# Minibinder substitutions against a Eubacteriales metal-binding protein

The starting design is a helical minibinder of 64 residues, modelled against a metal-binding protein from Eubacteriales.

Target sequence: MSGFRYTIKELEAEAEMDEYRRSCVDVPKFLAFCEACHNYGGAWSCPPFDFNPMERWRRYGRMRLYARMLIPTEPGQAAEAALQALQEEKDAHLERLLEWEAATPSSLALAAGSCTLCTPCARKEGHPCQKPEQMRYSIEALGGDVGLTASRYLGKPLLWIRDGVVPEYLMLVGALLLPDGEG

Starting binder: MSEALEFFQFLMQYDQEAAQLLLAEIAKALGKDPSSPEASGVTDEEIEEYIEEQGFAAIREKLR

A model of the two together, with the target as the first chain:
């Protein structure tokens, strides 16, 4: 129990994949960001991958964006409590996407942020993923710009904790990649 | 927004642990309290300057 007091607002949007790739995907840029992260090569959800991330984007014709907004009910709450609440809501966010994936043939869920299912990830010891049915890549890990995604498709810029202050909302962004419906 | 702040926003969304470790390193370099980096008051300008000065490769080494 995080002690953070907030409500949840769920946001959805649909994007045509060719347009999304042109507007929000930059694999080289986000690979460079991932390479600077301590989880590079240490989590199965993180690069380096044995596949080209752009091939994942090209395999699907549409995507259903799914965000959970955490909206504090009062100002001045502790940042640490907000971060704990985000972790709890990250689990619920992925659970919903996995339910949609299971109900939607040929779809693929993308999680909000890097995988936190195991501590530590088995990749750190060179072992296969221990939760392959639950582990999912994220928009960011595949080179998607979640900031542009949120502003351009969800109509809500990403905000973050600044100077120890919790913003008006925090947001978890993921997606369900979908095949062409009639193609 | 600068590339440095875009990188920090990326970490906050992608890997909160990495974001917290980076804030702790910045707080330490500034003589602030690293034990509560999200509450330390490290400013966007301080984050930007640290990332620009160190560069991404050096930051990876510090974050392991």
């Amino acid at each position: 129990m995080s002690g953070f007091r907030y409500t949840i607002k769920e946001l959805e949007a649909e994007a045509e994949m060719d347009e999304y790739r042109r507007s929000c995907v930059d694999v080289p840029k986000f690979l460079a960001f991932c390479e600077a992260c301590h989880n590079y090569g240490g989590a199965w959800s993180c690069p380096p991958f044995d596949f080209n991330p752009m091939e994942r984007w090209r395999r699907y014709g549409r995507m259903r964006l799914y965000a959970r907004m955490l909206i504090p009910t009062e100002p001045g709450q502790a940042a640490e409590a907000a971060l704990q609440a985000l972790q709890e809501e990250k689990d619920a966010h992925l659970e919903r996407l996995l339910e949609w994936e299971a109900a939607t043939p040929s779809s693929l869920a993308l999680a909000a942020g890097s995988c936190t299912l195991c501590t530590p990830c088995a990749r750190k010891e060179g072992h296969p993923c221990q939760k392959p049915e639950q582990m999912r890549y994220s928009i960011e890990a595949l080179g998607g710009d979640v900031g542009l995604t949120a502003s351009r498709y969800l109509g809500k810029p990403l905000l973050w904790i600044r100077d120890g202050v919790v913003p008006e909302y925090l947001m978890l962004v993921g997606a369900l990649l979908l095949p062409d419906g009639e193609g | 927004m600068s590339e440095a702040l875009e990188f920090f926003q990326f970490l906050m969304q992608y890997d909160q642990e990495a974001a917290q470790l980076l804030l702790a390193e910045i707080a330490k370099a500034l003589g602030k309290d690293p034990s509560s980096p999200e509450a330390s008051g490290v400013t966007d300008e301080e984050i930007e300057e640290y990332i620009e000065e160190q560069g991404f490769a050096a930051i990876r080494e510090k974050l392991r």

The binder's first helix lies across the target, with F7 against target F33 and A36, F10 among target F30, F33, C34 and E140, and Y14 reaching target G113 and S114. Its fourth helix rests F56 and R60 near target A36. Binder E6 and D44 form salt bridges with target K29 and R162, respectively.

All structures and binding effects here are model predictions, with no experiment behind them. Each candidate is built on and compared with the reference, the best design up to that point.

## S40->G + I59->V + R60->I

This candidate ranks worse than the starting design. On the binder's fourth helix, I60 still touches target E35 and A36 but lacks arginine's hydrogen bond to the E35 backbone and its contact with target Y40. The other substituted positions have little or no target contact. Binder Y14 also loses its hydrogen bonds to target S114, and no single cause can be picked out.

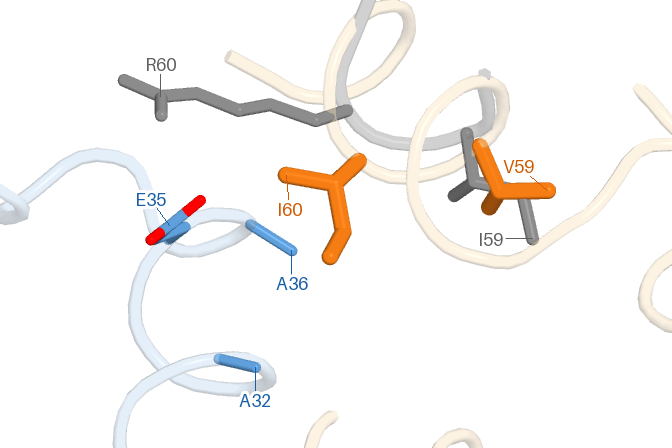
R60->I and I59->V near target A32, E35 and A36, with the old binder overlaid on the new pose; old side chains are gray, new ones orange and target residues blue. Only one of the repeated predictions is pictured each time, with dashes for its possible hydrogen bonds; the text counts only contacts that most of the models share.

## F56->L

Computed binding goes up sharply with F56->L, and this candidate becomes the reference. Leucine meets target F33 and A36 from the fourth helix, just as phenylalanine does, while binder D15 gains a hydrogen bond to target S114. The smaller hydrophobic side chain may let the helices settle more comfortably, though the contacts hardly explain so large a gain.

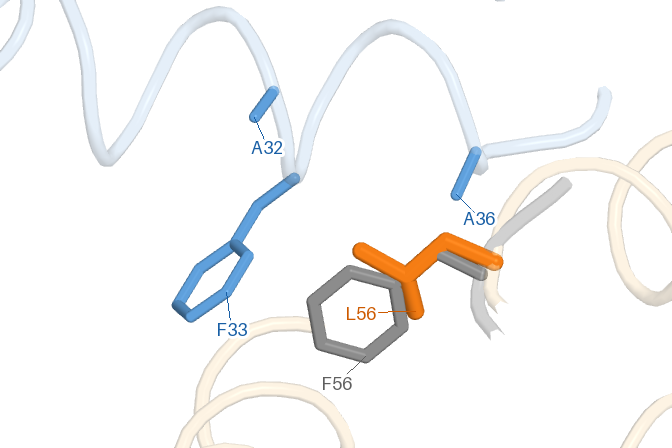
F56->L beside target A32, F33 and A36.

## F7->L

With F7->L in the first helix, predicted binding is reduced. Leucine keeps the contact with target F33 but no longer reaches A36. The pose shifts, and binder Y14 leaves target C34 and C46. The larger ring probably helps seat the helix by spanning both F33 and A36.

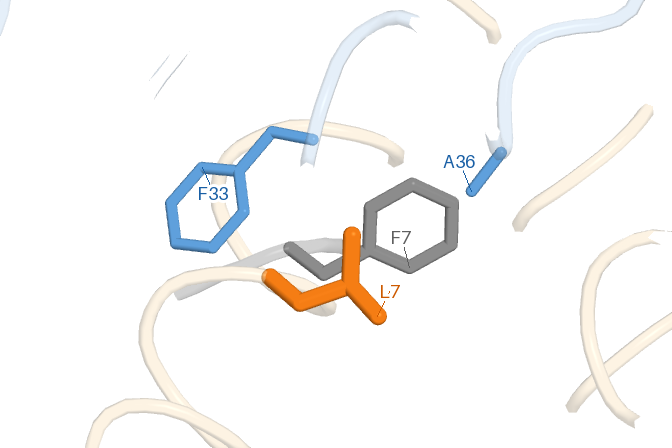
F7->L beside target F33 and A36.

## R60->I

On its own, R60->I ranks worse. Isoleucine keeps target E35 and A36 and trades Y40 for A32. The binder moves, and its Q13 loses a hydrogen bond to the target M171 backbone. In this background, the new hydrophobic contact apparently does not make up for what is lost.

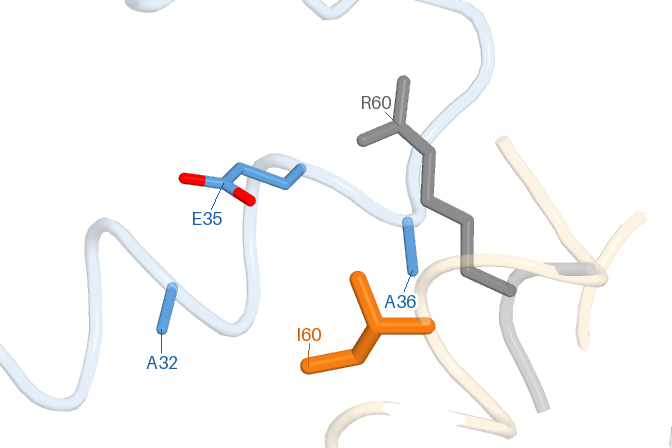
R60->I near target A32, E35 and A36, with the old binder overlaid on the new pose.

## E3->D + E38->K + R64->S

Computed binding goes down for this combination. The shorter D3 only grazes target F33, which glutamate lies against. In the binder's loop, K38 removes a like-charge pairing with target E80 and keeps the backbone hydrogen bond to G164, but loses L83. The terminal S64 merely brushes target H38. Lost packing may outweigh the charge relief.

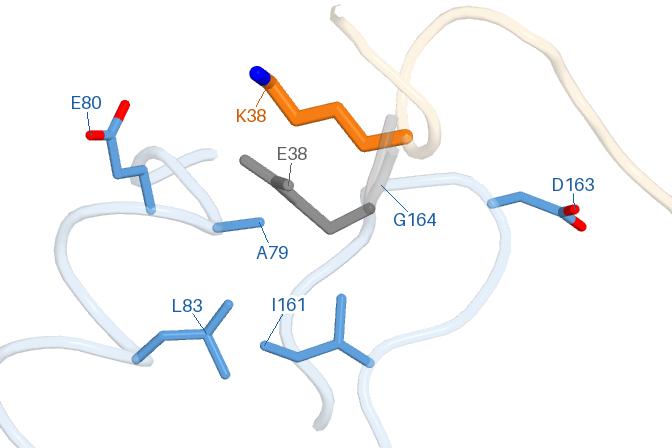
E38->K among target A79, E80, L83, I161, D163 and G164.

## E6->Q

Predicted binding is reduced by E6->Q. Glutamine still lies against target F33, but the salt bridge from the first helix to target K29 becomes an ordinary hydrogen bond. The two side chains are nearly the same shape, so the charge is the likely difference.

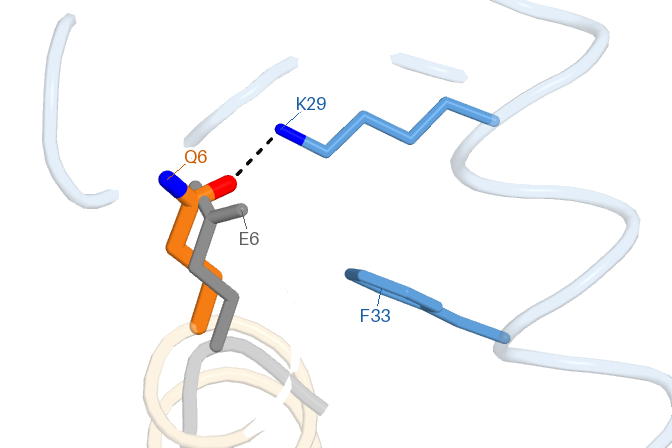
E6->Q beside target K29 and F33.

## Q9->E + Q13->M + E17->R

This candidate ranks far worse. Binder E9 keeps its predecessor's contact with target W160. M13 touches target V146, L158 and W160, but cannot donate glutamine's hydrogen bond to the M171 backbone. In the second helix, R17 loses the contact with target H38. Either loss could contribute, as could the altered charges.

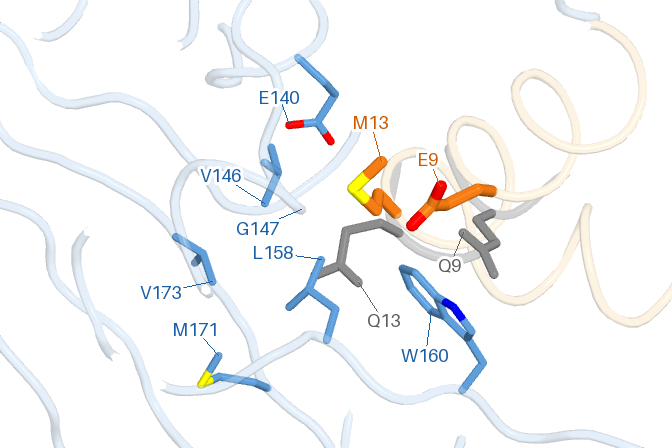
Q13->M and Q9->E near target V146, L158, W160 and M171.

## S40->G

Computed binding drops steeply with S40->G. The loop serine has no lasting target contact, and glycine only skims target D163 and G164. Elsewhere, hydrogen bonds from binder Q13 to target M171 and from binder D15 to target S114 disappear. Glycine may loosen a loop that supports the binding geometry.

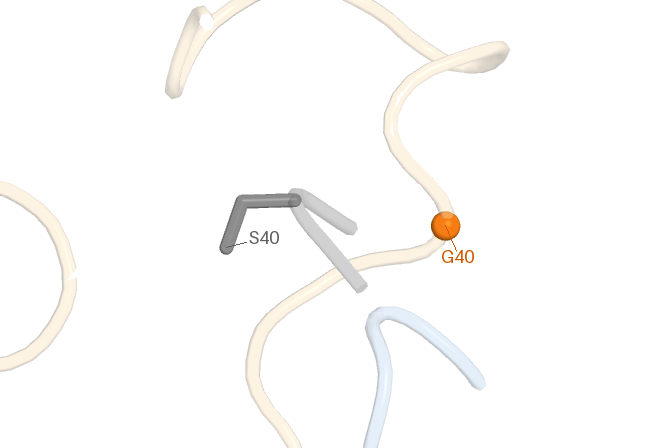
S40->G with the old binder overlaid on the new pose and no target residue close enough to draw.

## A18->L + E38->I + R64->K

Together, these substitutions leave predicted binding greatly reduced. In the second helix, L18 fills out alanine's faint contact with target C37 and H38. I38 lies against target A79, E80, L83 and I161 but lacks the backbone hydrogen bond to G164, and K64 stays off the target. Binder Q13 again loses its bond to target M171. The added hydrophobic bulk may come at the cost of these polar contacts.

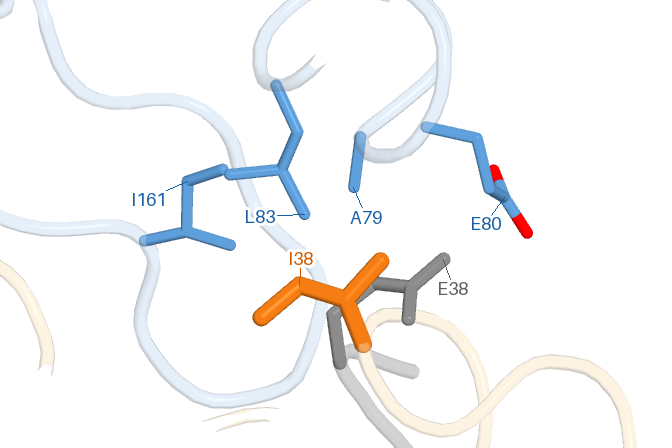
E38->I among target A79, E80, L83 and I161.

## Q13->S + Y14->R + E38->P

The candidate ranks much worse than the reference. S13 loses the bond to target M171 and scarcely reaches L158. R14 keeps target C37, C46 and E140 but gives up the rest of tyrosine's broad footprint, including the hydrogen bonds to S114. P38 touches target D163 and, having no backbone NH, is a poorer hydrogen-bond partner; the link to G164 is gone. All three sites lose contacts, so their shares are unclear.

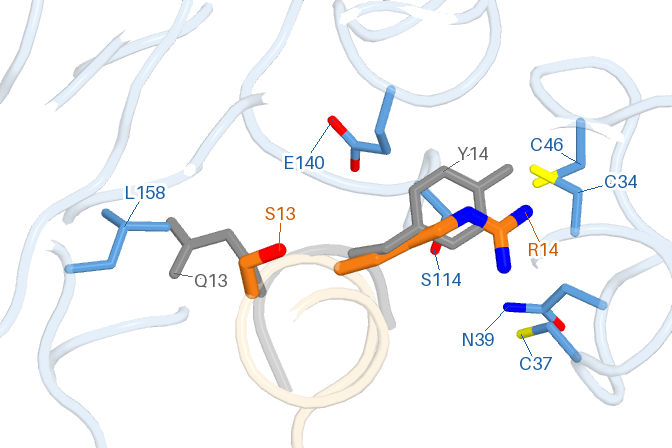
Y14->R and Q13->S near target C37, C46, S114, E140 and L158.

## A39->K

Predicted binding is essentially unchanged by A39->K, and the reference stays. Like alanine, the loop lysine only brushes the target around G164, and it forms no salt bridge with nearby D163. New hydrogen bonds to target W160 and D163 arise elsewhere, perhaps offsetting the packing that binder Q13 and E38 lose.

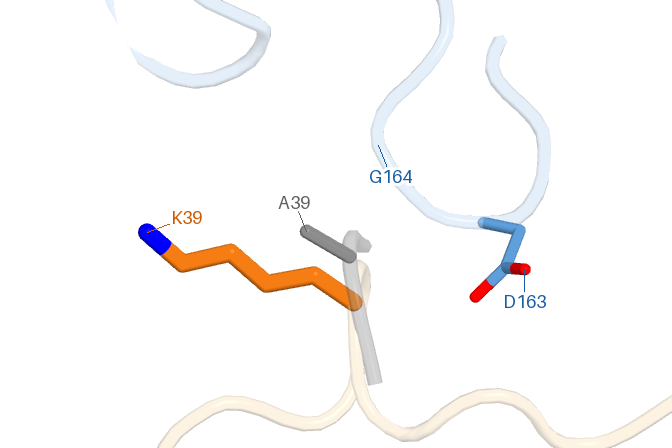
A39->K near target D163 and G164.

## Q13->R + A39->G + R60->I

Computed binding goes down with this set. R13 forms a salt bridge with target E140 but gives up V146 and the bond to M171. G39 is barely in contact, and I60 again trades target Y40 for A32 as the pose shifts. Since R60->I alone also ranks worse, the value of the new salt bridge remains open.

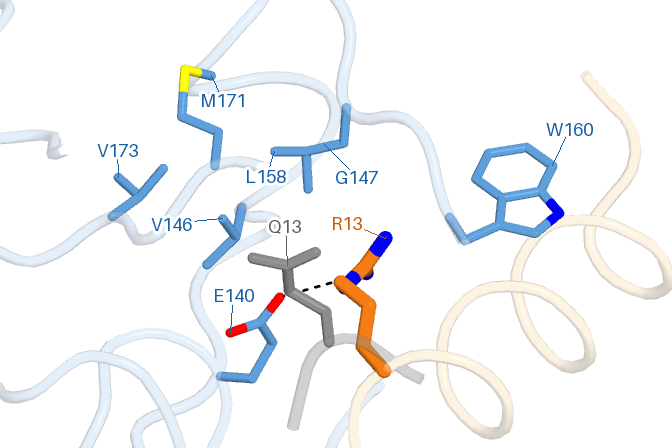
Q13->R near target E140, V146, L158, W160 and M171.

## M12->L + I26->V + R60->I

Predicted binding is improved, and all three substitutions pass into the new reference. In the first helix, L12 sits against target W160 and R162, whereas methionine only grazes W160 and I161. V26, like the isoleucine before it, stays off the target, and I60 meets target A32, E35 and A36. In the shifted pose, binder D15 hydrogen-bonds to the side chain and backbone of target H38.

Because R60->I alone ranks worse, the gain appears to need one or both of its partners. Leucine's fit against the tryptophan is a plausible contributor, but no candidate isolates it.

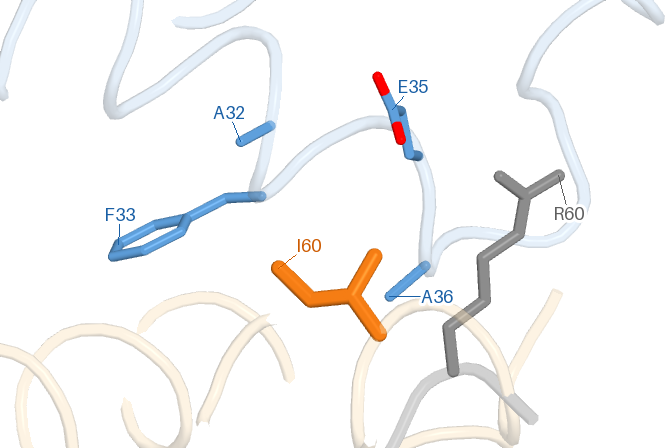
R60->I near target A32, F33, E35 and A36, with the old binder overlaid on the new pose.

## E6->Q + F8->L + Q13->A

Against the new reference, this candidate ranks worse. Q6 reduces the salt bridge with target K29 to a hydrogen bond, and L8 barely reaches target R162, which the phenylalanine rests on. A13 cannot make glutamine's hydrogen bonds to target W160 and M171. Each substitution plausibly weakens the first helix's hold.

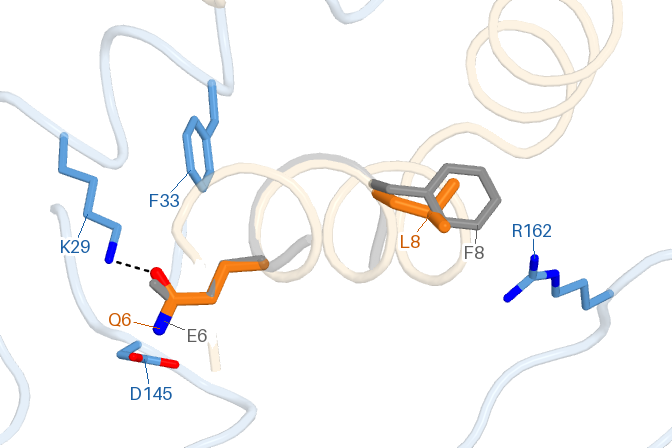
E6->Q and F8->L near target K29, F33, D145 and R162.

## E6->Q

Computed binding goes down with E6->Q in this background too. Glutamine keeps the contact with target F33 and removes a like-charge pairing with target D145, but offers K29 only a hydrogen bond. The salt bridge seems to be worth more than the nearby repulsion costs.

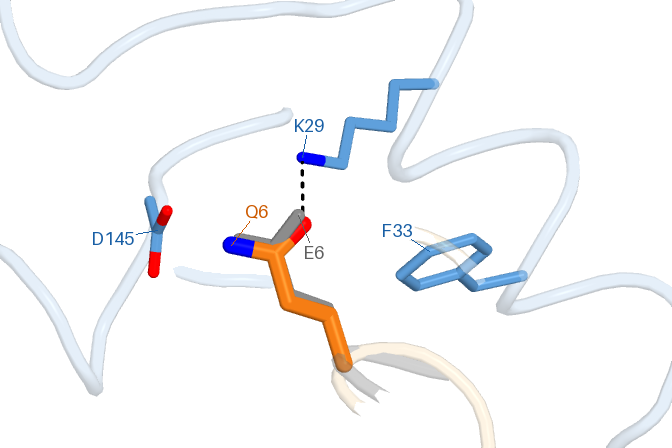
E6->Q among target K29, F33 and D145.

## E3->Q + Y14->F + D15->V

Predicted binding is strongly reduced here. Q3 keeps its contacts with target K29 and F33. Without the hydroxyl, F14 loses the hydrogen bond to target E140, and it trades G113 for V146. Just past the first helix, V15 keeps target C37 but loses both hydrogen bonds to H38. The missing polar bonds are the likeliest cause, though their separate effects are unknown.

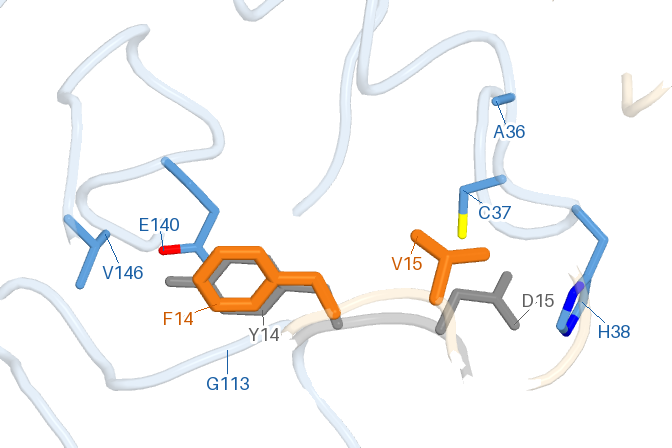
Y14->F and D15->V near target C37, H38, G113, E140 and V146.

## F10->L

F10->L ranks far worse, and the model cannot place the binder with confidence, so leucine's contacts are unknown. In the reference, the ring reaches from the middle of the first helix to target F30, F33, C34, C37 and E140. A large aromatic side chain probably anchors the binder in this mostly hydrophobic patch.

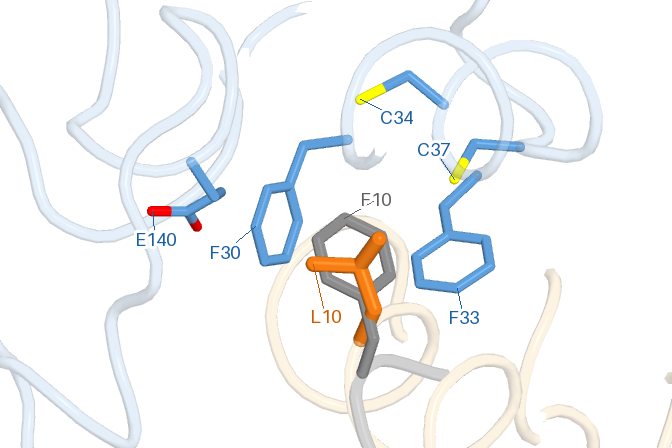
F10->L among target F30, F33, C34, C37 and E140.

## L12->M + Y14->R + P37->L

Computed binding goes down for this candidate. M12 keeps the contacts with target W160 and R162, and L37 in the loop just brushes target D163. R14 leaves target G113 but gains C37, a salt bridge with E140 and a hydrogen bond to S138. Binder Q16 loses its bond to the target I161 backbone, and binder I60 leaves target A32. With both gains and losses, the contacts offer no clear explanation.

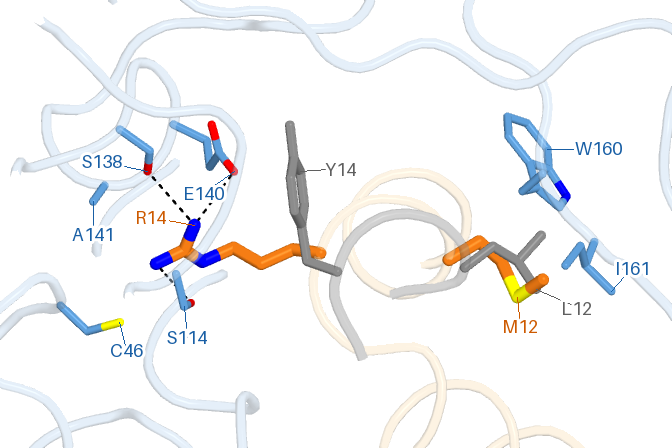
Y14->R and L12->M near target S114, S138, E140, W160 and I161.

## The resulting design

The best design carries M12->L + I26->V + F56->L + R60->I. It ranks far better than the start, and its interface is predicted with confidence.

Final binder: MSEALEFFQFLLQYDQEAAQLLLAEVAKALGKDPSSPEASGVTDEEIEEYIEEQGLAAIIEKLR

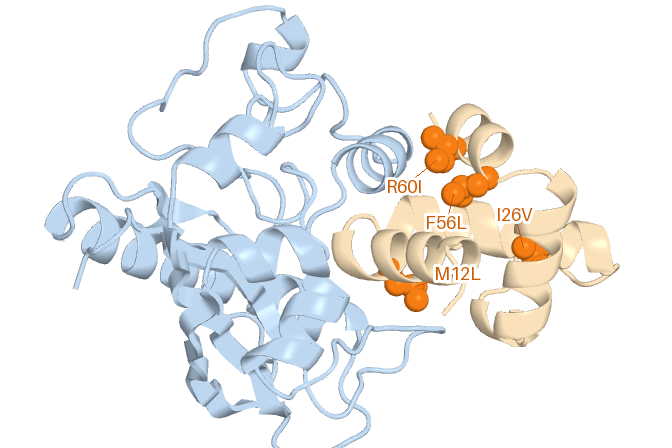
The whole final complex, with the target pale blue, the binder pale orange and side chains that differ from the start as orange spheres.

## What the target wants from a binder

The predictions favor a first helix that presents aromatic F7 and F10 to the hydrophobic patch around target F33, with acidic E6 facing target K29. Single substitutions support all three, most strongly F10.

They also appear to favor matched polar groups further along: binder Q13 bonding to target W160 and M171, Y14 to target E140, and D15 to target H38. This evidence is less direct, since those positions change only in combinations. Binder D44 pairs with target R162 in both the starting and final designs, but is never varied.

Leucine is preferred to phenylalanine at binder position 56, although it has no steady target contact in the final pose. Binder L12 near target W160 and I60 near target A36 are supported only as a set with V26.

The predictions argue against shrinking the aromatic anchors to leucine, neutralizing binder E6, or putting glycine at binder position 40. They also caution against trading hydrogen bonds for extra hydrophobic contact, and against assuming that a new salt bridge will lift a design.